Fitting a nanobody to a HicB-like antitoxin

A lone cysteine sits in the middle of this binding site, on a short strand beside a helix that mixes hydrophobic and acidic side chains. It belongs to our target, a HicB-like antitoxin domain protein from Chloroflexota.

The target sequence: MDRMAVATGLKYPAIIDGELGGYGVIIPDIPGVCGAMGDTVDEALTNAEEVLKIFVELIEADGGVVPPPSDPATLELEPGEMIAYVPLRVTAPTA

The starting binder, a nanobody: QVQLAETGGGLVQPGGARTLSCAASESILSTFDVGWYRQAPGKPRELVAEITTDGRITYGDSLKGRFTISRDNAANTVNLQMNNLAPEDTALYYCNAEYRGENIRLRYWGQGTQVTVSS

Predicted starting complex, target first:
Amino acid sequence: MDRMAVATGLKYPAIIDGELGGYGVIIPDIPGVCGAMGDTVDEALTNAEEVLKIFVELIEADGGVVPPPSDPATLELEPGEMIAYVPLRVTAPTA
Amino acid sequence: QVQLAETGGGLVQPGGARTLSCAASESILSTFDVGWYRQAPGKPRELVAEITTDGRITYGDSLKGRFTISRDNAANTVNLQMNNLAPEDTALYYCNAEYRGENIRLRYWGQGTQVTVSS
């Protein structure tokens, strides 16, 4: 059976910092450090989608509960930081 | 939830020994490098020992020979045996799990267990 990543309709707020050639992204709703990097914002966000999917797959394999996305209004940003959204995509259920 | 649970801390006399244990899920042990860090008051957190998914071990500077890290797959723990403890080993000891990936980072810390070496 083919496995495809599909949108769940959930999206997680993410904090982006840096500049061209060195962007970092952190997803604060995920415990510990869950983040990604890229030369551009788009690359960093694409990598952040991948790391979020990896985390969710790990938690579901252990039978755990994935933290829900929070309201980005609760985030306190430092100068130069931006907010973006990282969609949660999962391997499509087959049953 | 990713859960790392440390046990085994406490008060120990100089020259004594202690084993710390980090309980982690089978998924964490199969996909993450797991290790021990410590932080003494006023000092940066430092590596004590780490064991990779394929069994490679790294020790922090000057800890080789006194400290031994091992994985117990039946118990789902990563253990740190500490021997010949001295007051400078007093610290909060943290379990750490790190996923290796290019341009991504998943890293988790336990809450820590205190080891206090006093005369």

Nothing here is measured in a lab: every structure and every outcome is a computer prediction. Numbering runs sequentially along each chain, without an antibody scheme.

At the start, the binder's CDR3 loop lies along the strand carrying that cysteine, C34, and forms backbone hydrogen bonds with target V33, G35 and M37. CDR1 meets the helix at target L58 and D62. Each round changes the template, meaning the best binder so far.

Round 1. Would you expect L106R with R107K to help this binder engage the target? Prediction: no, they should greatly hinder engagement. Binder L106 rests against target C34, V51 and F55, while binder R107 pairs its backbone with target V33. The variant has no reliable placement, so its new contacts are unknown. A charge in leucine's oily surroundings is the likelier problem, though the two changes are not separated.

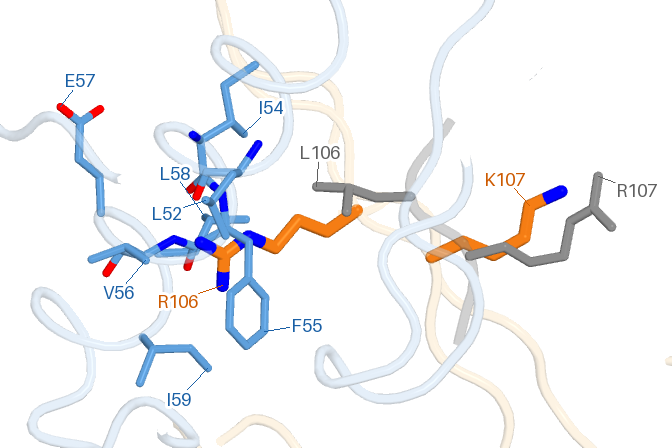
L106R and R107K overlaid on the template pose near target I54, F55 and L58, with old side chains gray, new ones orange and target residues blue. These views use one predicted model apiece and draw its polar contacts as dashes; the text follows the consensus of the predictions, so the two can differ.

Round 2. Is the combination of Y99N, R105P and R107M deleterious to predicted binding? Prediction: yes, severely. Binder Y99 touches target I54, and the two arginines make backbone bonds to target G35 and V33. No dependable complex emerges after the changes. Proline lacks an amide hydrogen and could disrupt that strand pairing, but the other two changes may contribute.

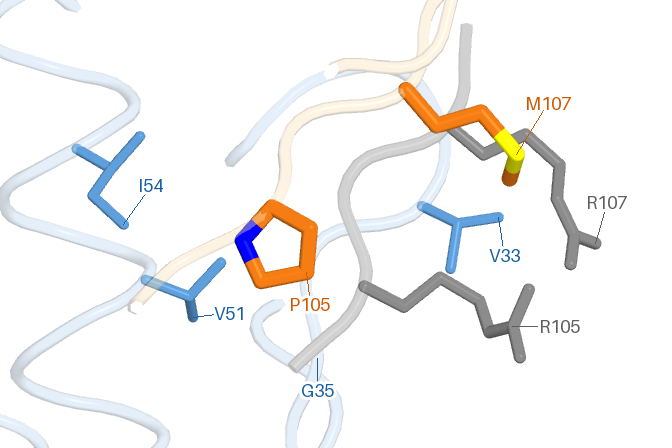
R105P and R107M on the template pose, beside target V33, G35, V51 and I54.

Round 3. If F32V and N103Y were made, would you expect a stronger or weaker binder? Prediction: much weaker. In the template, binder F32 leans on target L58 and binder N103 pairs with the backbone of target M37. The variant's position is uncertain. Valine may fall short of the helix, and tyrosine may fit awkwardly at the end of the strand.

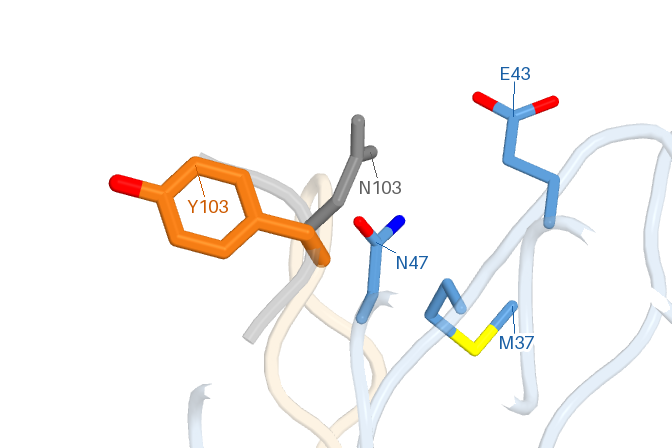
N103Y with target M37, E43 and N47.

Round 4. In the model, do I104W and R107T tighten or loosen the complex? Prediction: they loosen it. Binder I104 touches target N47 and V51, whereas tryptophan spreads across A36, E50, V51 and I54. Binder T107 keeps the backbone bond to target V33 but gives up the packing there. That loss or the ring's bulk could be responsible; touching more residues does not guarantee a better fit.

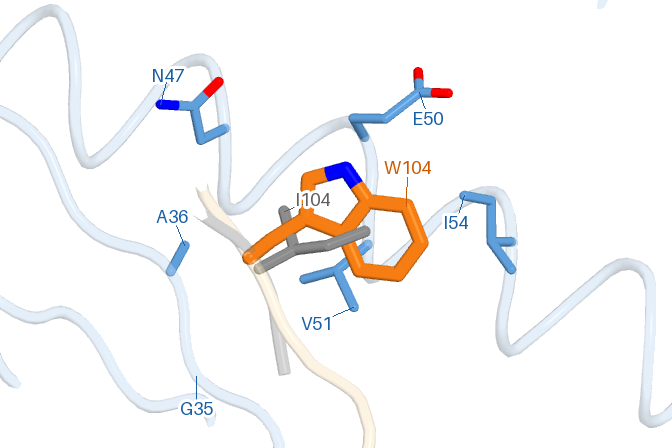
I104W among target A36, N47, E50, V51 and I54.

Round 5. Would you expect S27V to help engagement? Prediction: no, it should hinder it badly. Binder S27 hydrogen-bonds to target D62, and with valine the model cannot settle on an arrangement. Valine has no hydroxyl to offer, which suggests that this acidic end of the helix prefers a hydrogen-bonding partner.

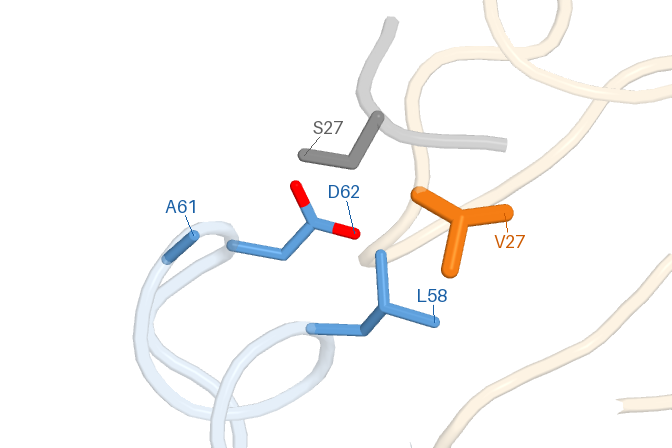
S27V on the template pose, near target L58, A61 and D62.

Round 6. Is L106Y deleterious to modelled binding? Prediction: yes, strongly. Leucine nestles among target C34, V51 and F55, and this one change leaves no trustworthy complex. The space between strand and helix probably suits a compact aliphatic group better than a long ring with a polar tip.

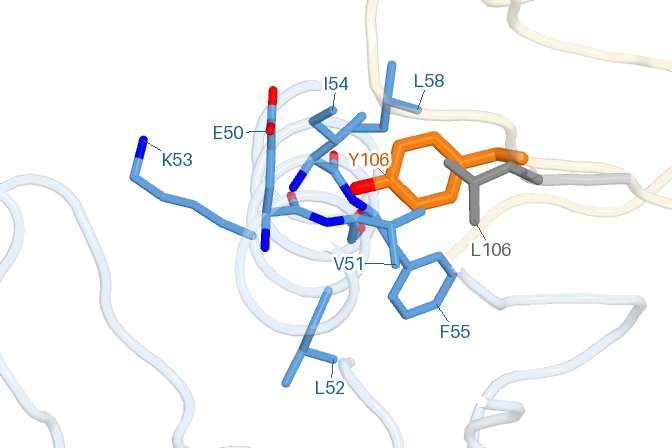
L106Y on the template pose, facing target V51, I54, F55 and L58.

Round 7. With N103F, I104R and R105I, would you predict a stronger or weaker binder? Prediction: far weaker. The original trio bonds to the backbone of target M37 and G35, with its central isoleucine against target N47 and V51. The replacements cannot be placed with confidence. Arginine may sit poorly against the valine, but no single change can be blamed.

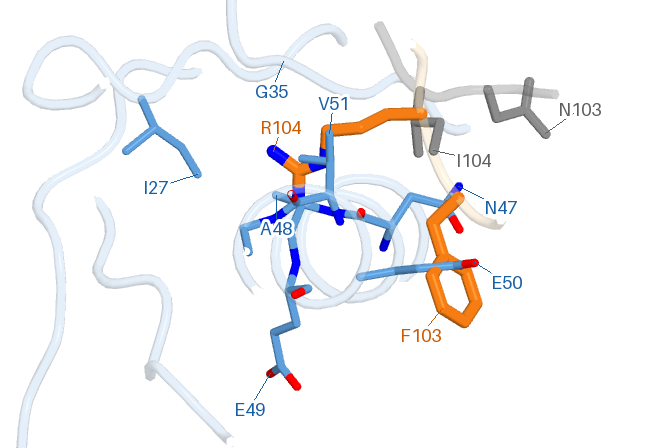
N103F and I104R on the template pose, near target G35, N47, E50 and V51.

Round 8. Does S27P tighten or loosen the computed complex? Prediction: it loosens it greatly. Proline cannot make serine's hydrogen bond to target D62, and no clear binding geometry remains. It may also distort CDR1, although the missing hydrogen-bond donor would explain both this result and the valine one.

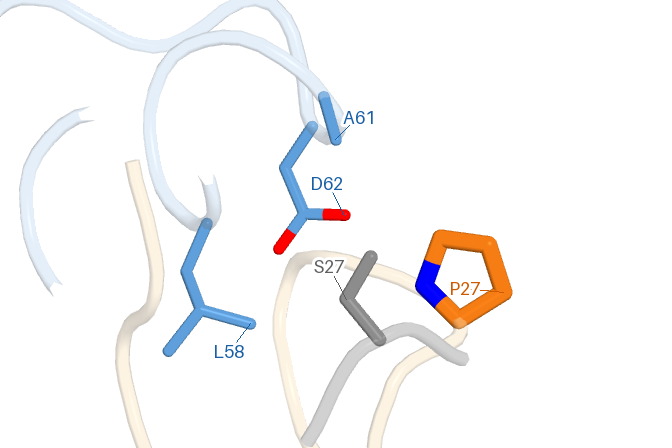
S27P on the template pose, beside target L58, A61 and D62.

Round 9. Would you expect S27R with I104K to help the binder engage? Prediction: no, engagement should suffer greatly. The original residues meet target D62 and the N47 and V51 pair, respectively; where the new ones lie is unresolved. Positive charges look attractive against an acidic target, but the lysine may be displacing useful hydrophobic packing. The arginine's own effect is unknown.

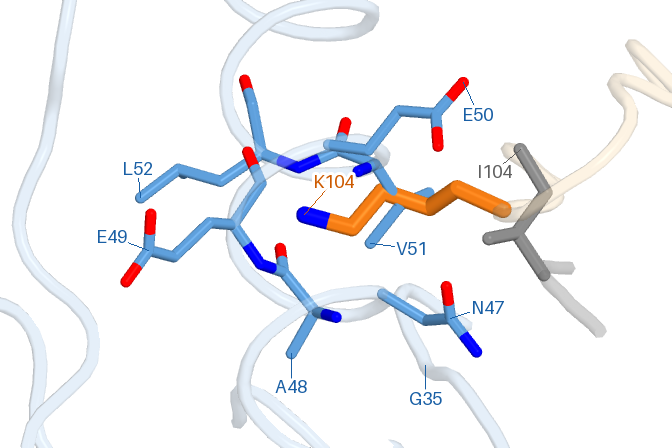
I104K on the template pose, near target N47, E50 and V51.

Round 10. Are S27F and F32L together deleterious to predicted binding? Prediction: yes, very. They alter both CDR1 contacts, serine's bond to target D62 and phenylalanine's packing against target L58, and the model finds no convincing fit. Like valine and proline, phenylalanine at 27 offers no side-chain hydrogen bond, though the smaller residue at 32 may matter too.

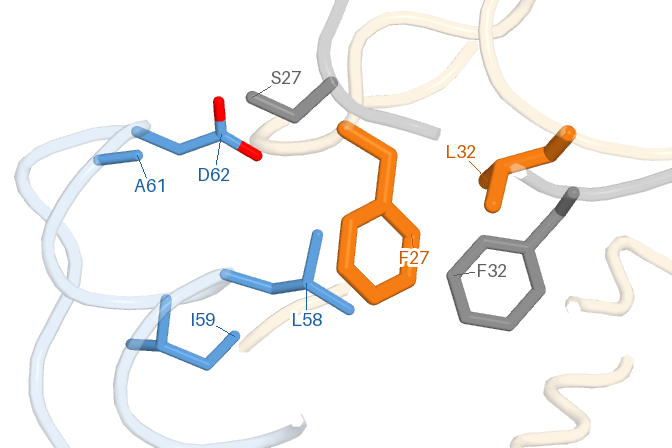
S27F and F32L on the template pose, along target L58, I59, A61 and D62.

Round 11. If N103Y were made alone, would you expect a stronger or weaker binder? Prediction: much weaker. Asparagine bonds to target M37 through its backbone, which tyrosine could in principle also do, yet the placement becomes unreliable. The contacts do not explain this; perhaps a rigid ring suits this polar corner poorly. This change alone could account for round 3.

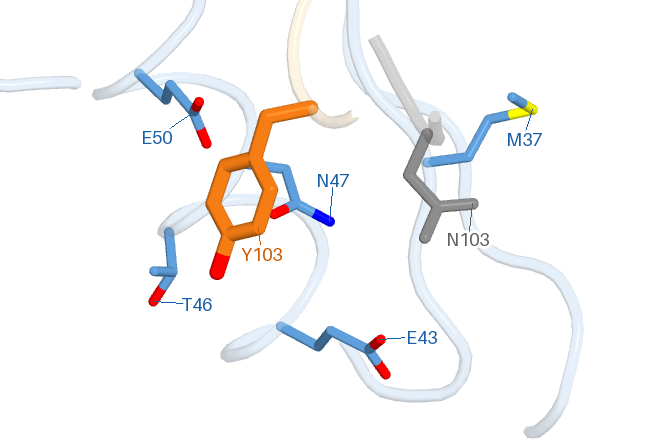
N103Y on the template pose, near target M37, E43, N47 and E50.

Round 12. In the model, do T58S, Y99N and R105E tighten or loosen the complex? Prediction: they loosen it drastically. Binder T58, in CDR2, has no steady contact, while binder Y99 and R105 lie against target I54 and V33. The variant yields no usable contacts. Suspicion falls on the two interface changes, since one shortens a packing side chain and the other brings negative charge to an acidic target.

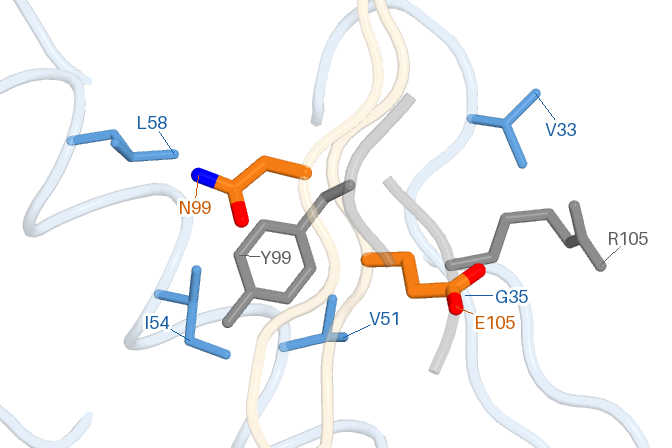
Y99N and R105E on the template pose, with target V33, G35, I54 and L58.

Round 13. Would you expect just Y99N and R105E to help engagement? Prediction: no, they should hinder it severely. Again a defined fit against target I54, V33 and G35 gives way to an uncertain one. T58S is therefore unnecessary for the damage, although we still cannot separate lost packing from charge repulsion.

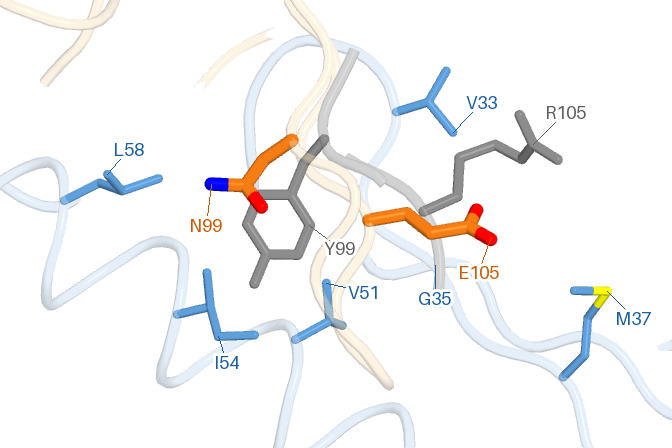
Y99N and R105E on the template pose, with target V33, G35, M37 and I54.

Round 14. Is the set R105T, L106K and Y108S deleterious to computed binding? Prediction: yes, heavily. Binder R105 lies along the target strand, binder L106 and Y108 share target F55, and the tyrosine also covers target P31 and G32. No credible arrangement survives. Introducing a charge while removing a ring plausibly dismantles this hydrophobic cluster.

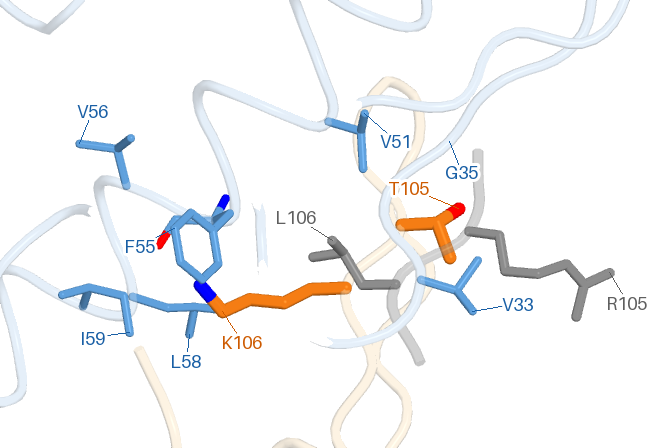
R105T and L106K on the template pose, near target V33, G35, V51 and F55.

Round 15. With F32M, L106Y and Y108F, would you predict a stronger or weaker binder? Prediction: far weaker. The original side chains cover a patch including target L58, F55, C34 and P31, and their replacements have no secure position. L106Y is damaging by itself, so we learn little about its companions. The starting nanobody remains the template.

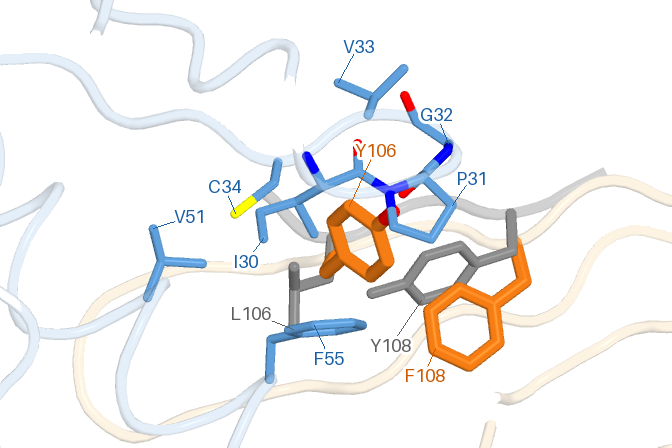
L106Y and Y108F on the template pose, beside target P31, G32, C34, V51 and F55.

Round 16. Does R105F tighten or loosen the modelled complex? Prediction: it tightens it. Phenylalanine keeps arginine's backbone bond to target G35 and its contact with V33, and adds packing against I26, G35 and A36. This nonpolar face of the strand seems to prefer a hydrophobic partner to a charged one.

The neighbors adjust as well. Binder I104 reaches target E50, and binder Y108 gains a hydrogen bond to the backbone of target P31. Binder V2, L106 and R107 lose their packing against target F55, V51 and V33, respectively. R105F joins the template.

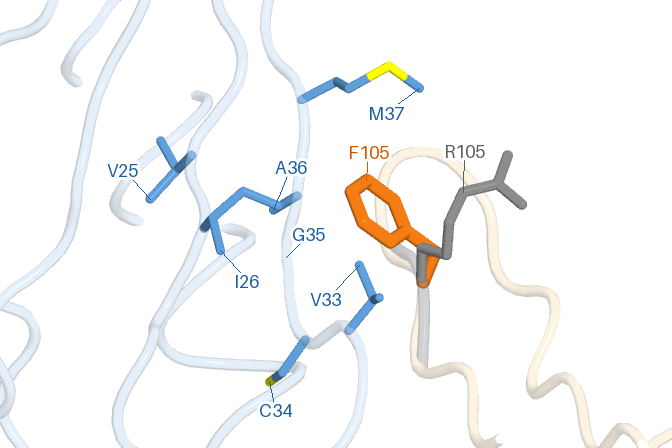
R105F with target I26, V33, G35 and A36.

Round 17. Would you expect S27Y, N103K and R107M to help this binder engage the target? Prediction: yes, they should help. Binder Y27 trades serine's bond to target D62 for one to E57, and lies against E57, L58 and A61. Unlike valine, proline or phenylalanine, tyrosine combines a packing surface with a hydroxyl. Binder K103 keeps the backbone bond to target M37, now packs against that residue, and forms salt bridges with target D39 and E43. Binder M107 retains the backbone bond to target V33 and restores packing there.

Elsewhere, binder V2, I104 and F105 pick up target L58, A36 and C34, respectively, while binder F32 leaves target L58 and binder F105 leaves target I26. Each change has plausible chemistry, but none is tested alone. All three enter the template.

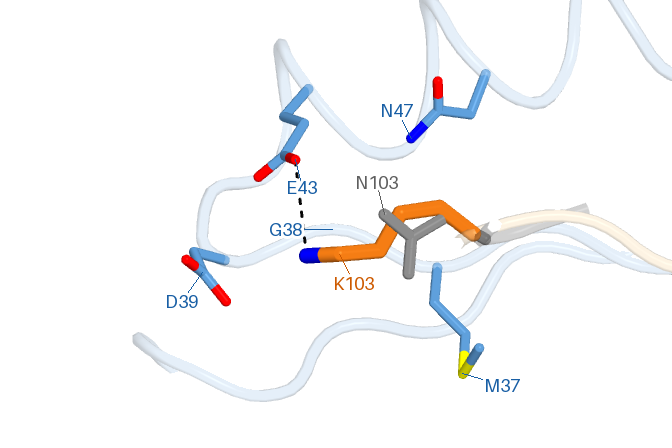
N103K with target M37, D39, E43 and N47.

Round 18. Are Y99R and F105L deleterious to predicted binding? Prediction: no, they are advantageous. Binder R99 rests on target I54 as tyrosine does, presumably through its hydrocarbon stem. Binder L105 keeps the backbone bond to target G35 but loses the ring's packing against V33, C34 and G35. Binder K103 gains contact with target N47, and binder I104 releases target A36. These contacts do not readily explain the gain; extra positive charge near an acidic target is one possibility. Both changes are kept.

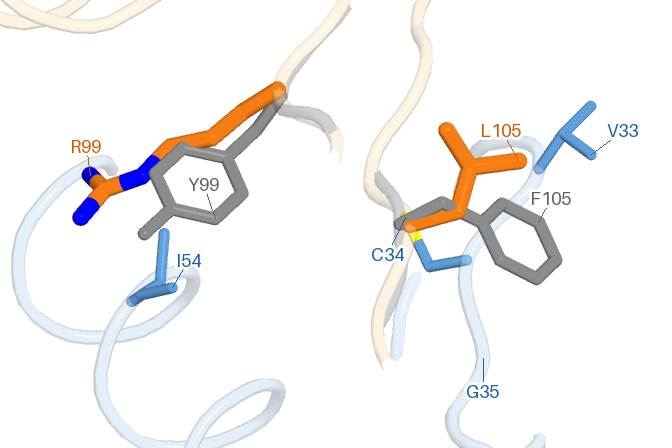
Y99R and F105L with target V33, C34, G35 and I54.

The best design overall carries S27Y, Y99R, N103K, R105L and R107M relative to the start. It is predicted to bind far better, and its interface is modelled with confidence.

Its sequence: QVQLAETGGGLVQPGGARTLSCAASEYILSTFDVGWYRQAPGKPRELVAEITTDGRITYGDSLKGRFTISRDNAANTVNLQMNNLAPEDTALYYCNAERRGEKILLMYWGQGTQVTVSS

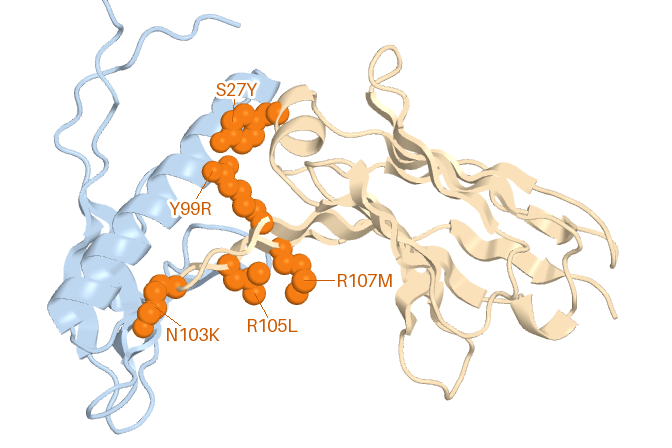
The whole final complex, with the target pale blue, the binder pale orange and the side chains that differ from the start as orange spheres.

So what does this target want? The predictions favor a CDR3 that pairs with its strand, with binder positions 103, 105 and 107 bonding to the backbone of target M37, G35 and V33. Along that stretch they favor a hydrophobic residue at 105 and, as part of a combined change, lysine at 103 toward target D39 and E43 and methionine at 107 over target V33.

The alternating binder residues I104, L106 and Y108 supply much of the packing: compact aliphatic groups against target V51, C34 and F55, and a tyrosine at target P31 and G32. Along the helix, the favored designs have a long side chain at binder 99 to cover target I54, and a hydroxyl at binder 27 to meet target E57 or D62, with binder V2 and I28 finally resting on target L58.

The predictions argue directly against tyrosine at binder 103 or 106 and valine or proline at 27. Less certainly, because these come only in combinations, they discourage positive charge at 104 or 106, tryptophan at 104, proline or glutamate at 105, and short polar residues at 99 or 108. Overall, they favor keeping the strand pairing and its hydrophobic center intact, with positive charge placed where it can reach the surrounding acids.